User: The target is glucan endo-1,3-beta-D-glucosidase from Mesangiospermae.

Target sequence: MKGLLGFLKDTGSPFMVNLYPFFANQSDPRAETLAFCLFQPNSGRLDSGTQINYMNMFDAQVDAVRSALNAMDSKDVEIVVAETGWAYKGDTDEVGASIENAKAYNANLIAHLRSMVGTPLMPGKSVDTYLFALYDEDLKPGKGSERAFGLFNPYLTMTYDDGLSMSSQVRT

Starting nanobody sequence: QVQLVESGGGLVQVGGSLRLSCVVSGSIFSFFSIGWYRQAPGKRREMVADIVLEQLILYAGSVKGRFTISRDNAKKTSYLQMNNVKPEDTGVYYCRLSFFDDYWGQGTQVTVSS

Co-folded model of the target and the binder:
């Protein structure tokens, strides 16, 4: 237990995770699950152990990690969501993959993170988050347009790196 | 209804190997955290290994380097590969789904003999 977590504590380094509400929707593709994943109005889901009613899947996934770290006496280890996103197109025509849903996820996640509400277990400060977003090819205007790949808005994470040359749509 | 069913327990010689399986059935909202716990006679149940969101893998110090936890999401199954087992590994092994609700399996006995 002390190996990696002890190192992170001693150095002040965060624990990094990739969280994809998109895949949780794949496992239980009801309309209410989709709304929960897309930060849209829903009835919430109660964690009976804490009596916390979660209103979105992102917070629930972050807090699952927070809860595990707390159980390992690692309350001071910071969490960074190194990768999250929503597929705009799937290999099969399965529930949830669409441009509309990817836009909704990205926009609502960004708004959530900018609100600094945090998660139920970590209120008052948003978890630093890197958003992985791919847009439809049909939305790519001619040359000069930008296309985000994975770090669409890294300043939402408060760890944003100035080295954004992540879109090079195109020189033809 | 969610059910967790462990299998693969039994008698194993010191230094040997054993693979435990935990199959999750029923309607679950997410496969957040699945882990393995064990309880030796007269002792409290202790964590052996845990996978959280496929990203955080934790091991008890006593099993690190000898045991490997894994999961197969398509089969809703977690595995615990136990290598180089020791007498101290004897106990009932339970799988657990945690966060949101706590779900426990019935347990499977592992007995390490010389």
């Amino acid at each position: 237990m002390k190996g990696l977590l002890g190192f992170l504590k001693d150095t002040g380094s965060p624990f990094m995770v990739n969280l994809y509400p998109f895949f949780a929707n794949q496992s239980d593709p009801r309309a209410e699950t989709l709304a929960f994943c897309l930060f849209q109005p829903n009835s919430g889901r109660l964690d009976s152990g804490t009596q916390i009613n979660y209103m979105n899947m992102f917070d629930a996934q972050v807090d699952a990690v927070r809860s595990a770290l707390n159980a390992m006496d690692s309350k001071d280890v910071e969490i960074v969501v190194a990768e999250t996103g929503w597929a705009y197109k799937g290999d099969t025509d399965e529930v949830g993959a669409s441009i509309e849903n990817a836009k909704a996820y990205n926009a609502n996640l960004i708004a959530h993170l900018r609100s600094m509400v945090g998660t139920p277990l970590m209120p008052g400060k948003s978890v630093d988050t890197y958003l992985f977003a791919l847009y439809d090819e049909d939305l790519k205007p001619g040359k000069g347009s930008e296309r985000a790949f994975g770090l669409f808005n890294p300043y939402l994470t408060m760890t944003y790196d100035d080295g954004l040359s992540m879109s090079s749509q195109v020189r033809t | 209804q969610v059910q967790l069913v462990e299998s693969g327990g039994g008698l194993v010689q010191v230094g040997g190997s054993l693979r435990l399986s935990c199959v999750v059935s029923g309607s679950i909202f997410s496969f957040f955290s699945i882990g393995w716990y064990r309880q030796a006679p007269g002792k409290r149940r202790e964590m052996v290994a845990d996978i959280v969101l496929e990203q955080l893998i934790l091991y008890a110090g006593s099993v690190k380097g000898r045991f490997t936890i894994s999961r197969d999401n398509a089969k809703k199954t977690s595995y615990l590969q136990m290598n180089n087992v020791k007498p101290e590994d004897t106990g009932v092994y339970y799988c657990r789904l945690s966060f949101f609700d706590d779900y426990w399996g019935q347990g499977t006995q592992v007995t390490v003999s010389s």

Expert: All structures and binding changes discussed here are computed predictions, not laboratory measurements.

User: How does L53R in the binder change affinity for the target?

Expert: It probably lowers it. The substitution puts a long, charged side chain in place of a CDR2 leucine. Neither version has a reliable modelled position on the target, so contacts cannot explain the drop. The starting design stays.

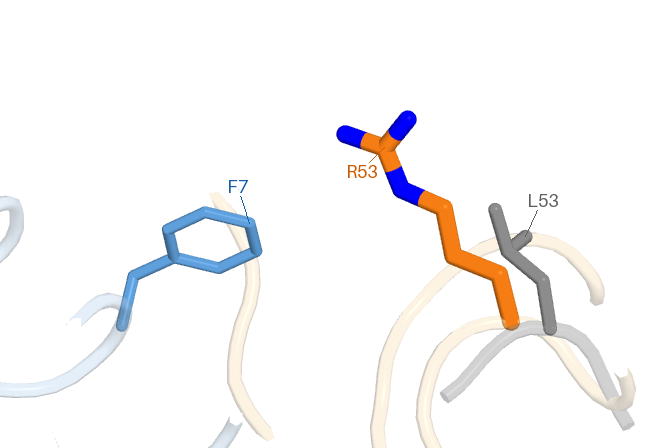
L53R near target Phe7, with the old binder laid onto the new pose; close-ups show old side chains in gray, new ones in orange and target residues in blue. Only one of the repeated predictions is pictured each time, with dashes for its possible hydrogen bonds; the text counts only contacts that most of the models share.

User: Does F29L strengthen the binder's hold?

Expert: No, predicted binding stays roughly where it was. This CDR1 position loses its ring but remains hydrophobic. The binder's placement is still uncertain, and the substitution is not kept.

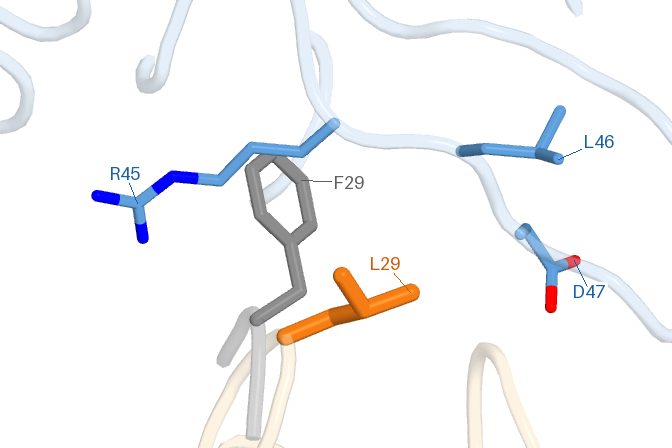
F29L near target Arg45, Leu46 and Asp47, with the old binder laid onto the new pose.

User: Is F29L+L53E+D101A worth pursuing?

Expert: No, it is predicted to bind worse than the start. Alongside the CDR1 change, it adds a negative charge to CDR2 and removes one from CDR3. Without a dependable pose, the cause remains unclear.

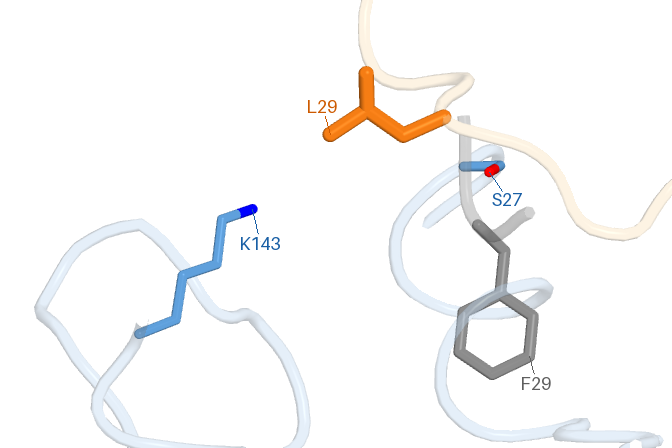
F29L near target Ser27 and Lys143, with the old binder overlaid on the new pose.

User: Characterise the effect of L53F+Y59F+D101W.

Expert: Unfavourable: predicted binding suffers. Binder positions 53 and 101 gain bulky rings and Tyr59 loses its hydroxyl, but no clear binding arrangement emerges.

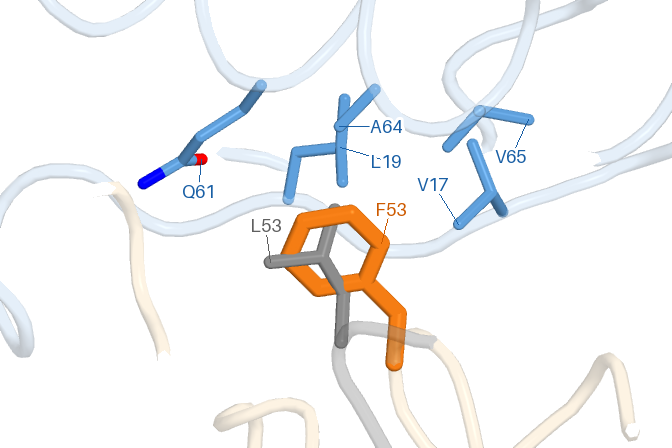
L53F among target Val17, Leu19, Gln61, Ala64 and Val65.

User: Does F32A+L56P push affinity up or down?

Expert: Down, by prediction. Alanine removes a ring from CDR1 and proline constrains the CDR2 backbone, though there are no trustworthy contacts to show whether either matters. The start remains the best design so far.

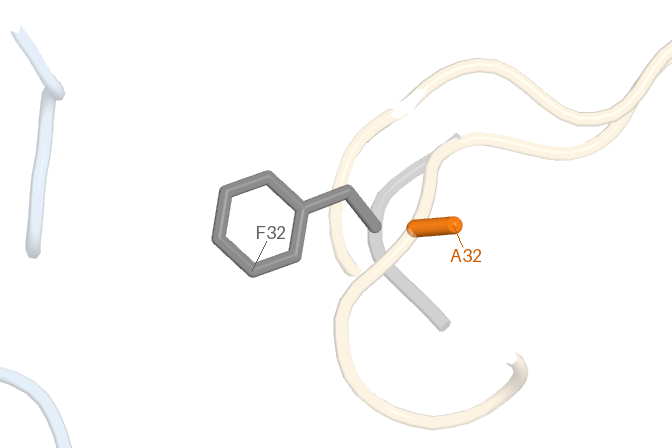
F32A, with the old binder laid onto the new pose and no target residue close enough to draw.

User: How does L58F change affinity?

Expert: It probably raises it, and this becomes the best design so far. The previously unsettled binder now takes a definite pose, with Phe58 in CDR2 against target Phe15, Ala68, Leu69 and Met72. The ring plausibly fills this hydrophobic patch, formed by a strand and a helix, more fully than leucine can.

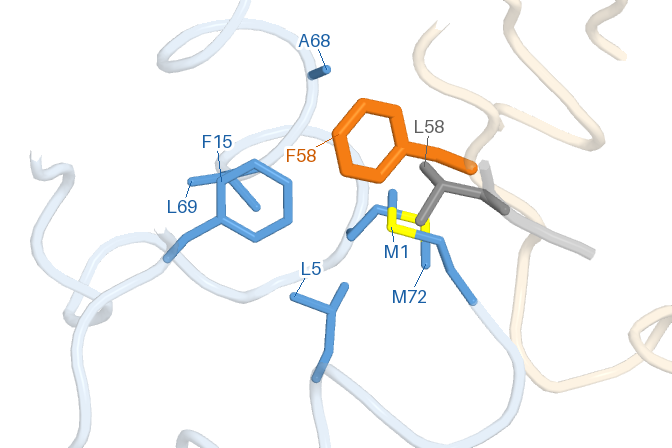
L58F with target Phe15, Ala68, Leu69 and Met72.

User: Does adding Q55F+L56Y strengthen the hold?

Expert: No, computed binding is about the same, so only L58F carries forward. In CDR2, Gln55 grazes target Asn18, whereas Phe55 finds no lasting partner. Binder Leu56 rests on target Val17; tyrosine keeps that contact, reaches target Phe15 and hydrogen-bonds to the Asn18 backbone. Binder Val52 also meets target Val65. These added contacts bring no evident net benefit.

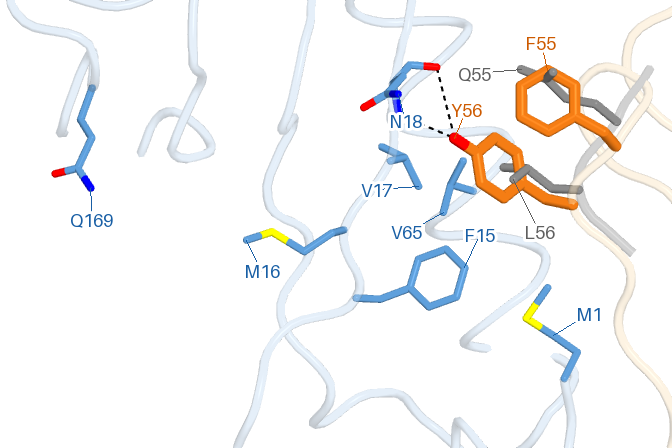
Q55F+L56Y with target Phe15, Val17, Asn18 and Val65.

User: Is L56W+F58Y worth pursuing?

Expert: No, it is predicted to bind far worse. Leu56 lies against target Val17 and Phe58 in its hydrophobic patch, but the variant cannot be placed reliably. Tryptophan may be too large, or the tyrosine hydroxyl costly to bury; this round cannot separate the two.

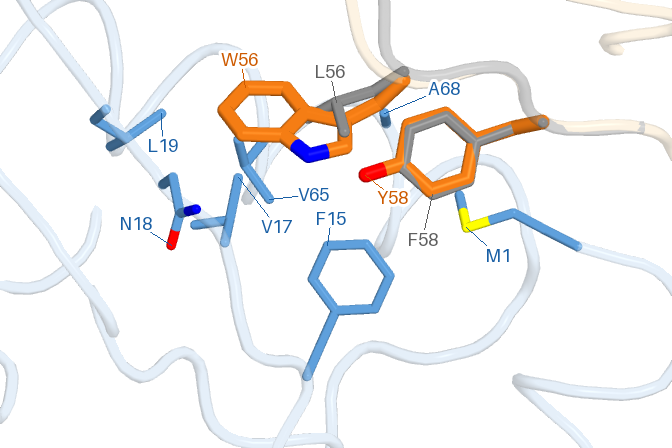
L56W+F58Y laid onto the earlier pose, near target Phe15, Val17, Val65 and Ala68.

User: Characterise the effect of Y59R+F100L.

Expert: Unfavourable: modelled binding weakens, and the pose becomes uncertain. Tyr59 in CDR2 only brushes target Met72, while Phe100 in CDR3 nestles among target Phe36, Arg45, Tyr54 and Ala60. Losing a ring among those aromatic neighbours is a plausible cause, although the new charge at 59 could contribute.

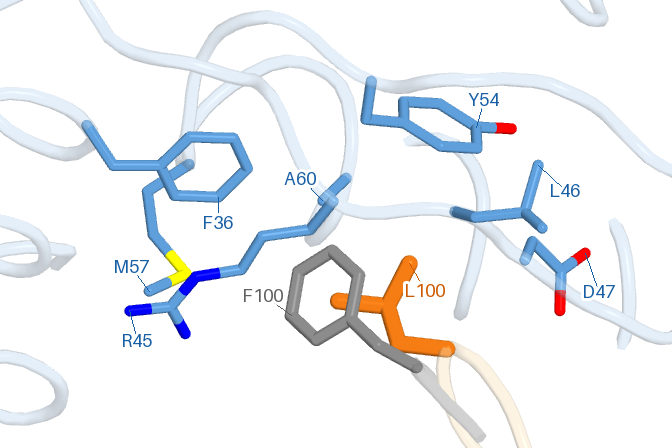
F100L with target Phe36, Arg45, Tyr54 and Ala60.

User: Which way does L53M+L56R+D102Y push affinity?

Expert: Sharply down, in the prediction. Beforehand, binder Leu53 touches target Leu19 and Gln61, and binder Leu56 touches target Val17. Asp102 in CDR3 has a backbone hydrogen bond with target Ser48 and lies against Gly49. The variant has no dependable pose, and the blame cannot be divided from this round alone.

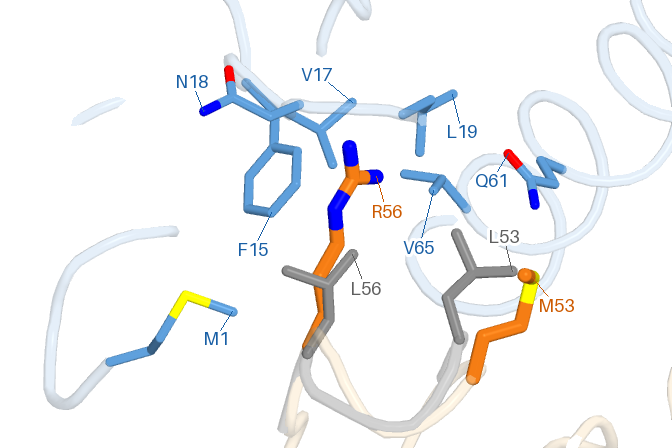
L53M+L56R laid onto the earlier pose, near target Val17, Leu19 and Gln61.

User: How does L53F change affinity as the only addition to L58F?

Expert: It probably lowers it. Leucine's fit against target Leu19 and Gln61 gives way to an uncertain placement. Phenylalanine is also hydrophobic, so size or shape seems to matter here.

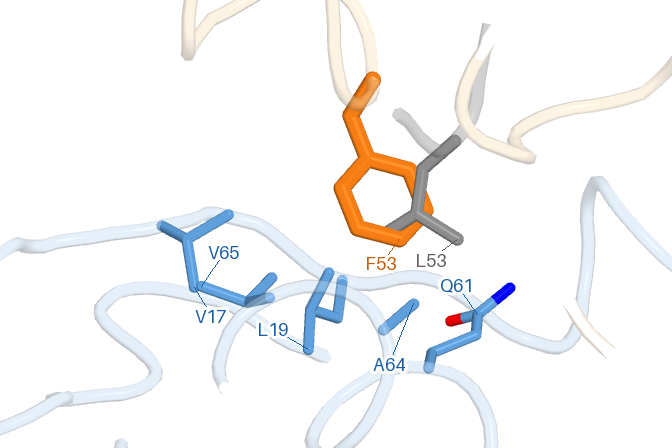
L53F beside target Val17, Leu19, Gln61 and Val65.

User: Does L53S strengthen the hold?

Expert: No, predicted binding gets much weaker, with no settled pose. Small, polar serine presumably cannot cover target Leu19 and Gln61 as leucine does. Together with the arginine and phenylalanine results, this suggests a site suited to a medium-sized aliphatic side chain.

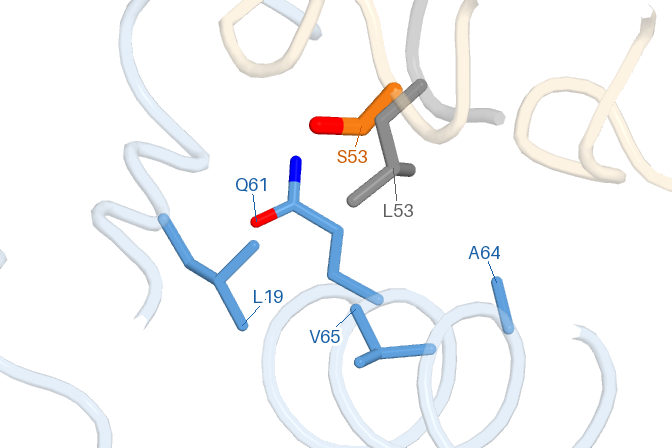
L53S beside target Leu19, Gln61, Ala64 and Val65.

User: Is L56R worth pursuing as a single substitution?

Expert: No, it is expected to bind far worse. Leucine's contact with target Val17 gives way to an unreliable pose, perhaps because a charge suits this nonpolar surface poorly. That fits the tolerance of uncharged tyrosine alongside Q55F. L56R could also account for the drop with L53M+L56R+D102Y, without clearing its partners.

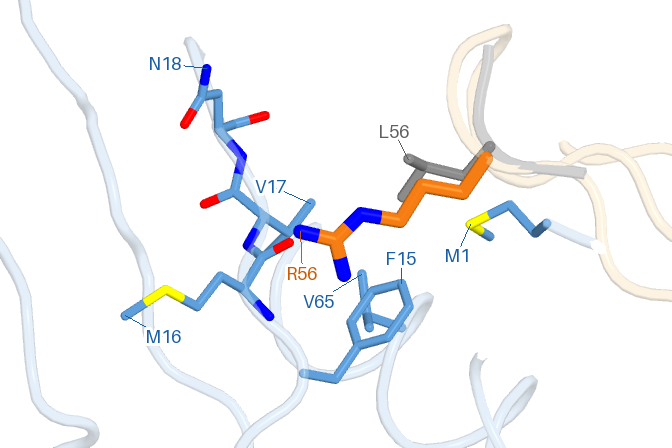
L56R laid onto the earlier pose, near target Phe15, Val17 and Asn18.

User: Characterise the effect of V52T+Y59S+D102M.

Expert: Very unfavourable: computed binding falls steeply, leaving the L58F variant as the best design so far. There, Val52 in CDR2 meets target Ala64, Tyr59 skims target Met72, and Asp102 engages target Ser48 and Gly49. The new variant has no clear placement. A hydroxyl beside target Ala64 might be costly, but no substitution is isolated.

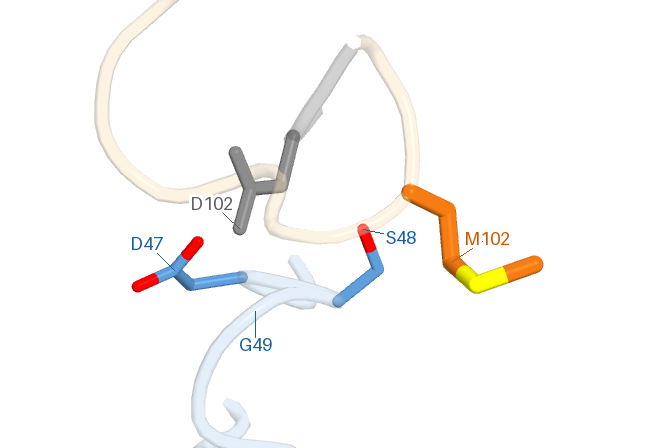
D102M laid onto the earlier pose, near target Asp47, Ser48 and Gly49.

User: Does S30F+F32L push affinity up or down?

Expert: Up, by prediction, and both join L58F in the best design so far. In CDR1, Ser30 has no stable partner, whereas Phe30 reaches target Ala24, Ser27 and Met57. Binder Phe32 leans on target Met57, while Leu32 instead meets target Ala60, Gln61 and Ala64. Binder Val52 also gains target Val65. The pair appears to spread hydrophobic packing across more of the helical surface, though neither earns the credit alone.

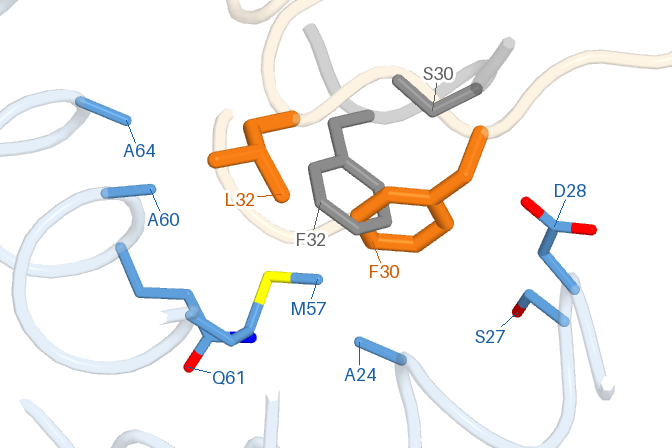
S30F+F32L with target Ala24, Ser27, Met57, Ala60, Gln61 and Ala64.

User: How does F29W+I34L+S98A change affinity?

Expert: It probably raises it greatly, and all three are kept. Their own contacts hardly explain this. In CDR1, Phe29 grazes target Arg30, while Trp29 has no persistent target contact, nor does either residue at 34. In CDR3, Ser98 has none, and Ala98 only brushes target Asp47.

The gains over the preceding design lie mainly elsewhere: binder Ile28, Leu32 and Phe100 pick up target Arg30, Met57 and Tyr54, respectively. The substitutions may help position the loops, but their separate roles are unknown.

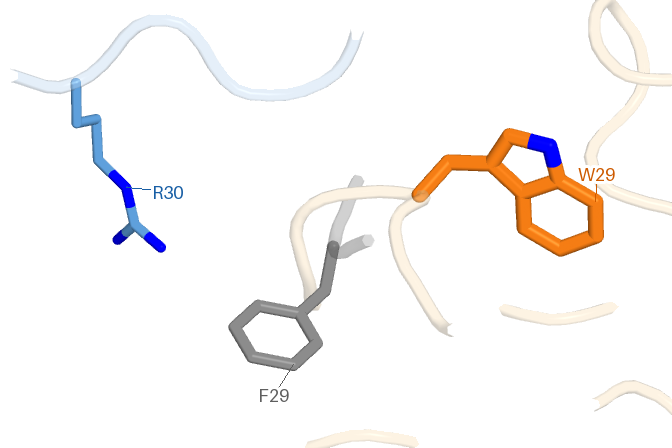
F29W with target Arg30.

User: Which design is best overall?

Expert: The one carrying F29W+S30F+F32L+I34L+L58F+S98A, which has a confidently modelled interface and is predicted to bind far better than the start.

Final sequence: QVQLVESGGGLVQVGGSLRLSCVVSGSIWFFLSLGWYRQAPGKRREMVADIVLEQLIFYAGSVKGRFTISRDNAKKTSYLQMNNVKPEDTGVYYCRLAFFDDYWGQGTQVTVSS

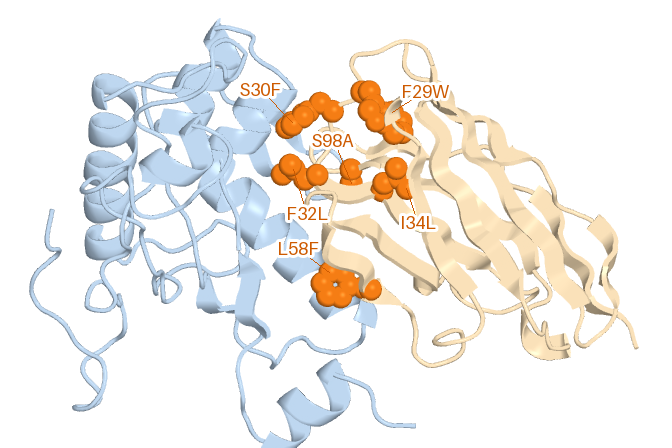
The whole final complex, with the target pale blue, the binder pale orange and side chains that differ from the start as orange spheres.

User: What does this target want from a binder?

Expert: The predictions favour broad hydrophobic coverage of the target helix from Met57 to Met72 and its neighbours. In CDR2, that means phenylalanine at 58 against target Phe15, Ala68 and Met72, and leucine at 53 against target Leu19, Gln61 and Val65. Valine at 52 covers target Ala64 and Val65, while leucine at 56, or possibly tyrosine, covers target Phe15 and Val17. Framework Met47 extends the patch to target Ala71 and Met72.

In CDR1, they favour an aromatic ring at 30 paired with leucine at 32 around target Met57, with Ile28 against target Arg30. Trp29, Leu34 and CDR3's Ala98 are favoured as a group despite little direct contact.

In CDR3, Phe99 and Phe100 lay their rings around target Tyr54 and Ala60. Hydrogen bonds involving backbone atoms link binder Phe99, Asp101 and Asp102 to target Asp47, Leu46 and Ser48, respectively.

The predictions disfavour arginine at binder position 56 and arginine, serine or phenylalanine at 53. Tyrosine at 58 and leucine at 100 are suspect too, though they appear only in combinations. Well-fitted nonpolar side chains seem to count for more than bulk or extra contacts alone.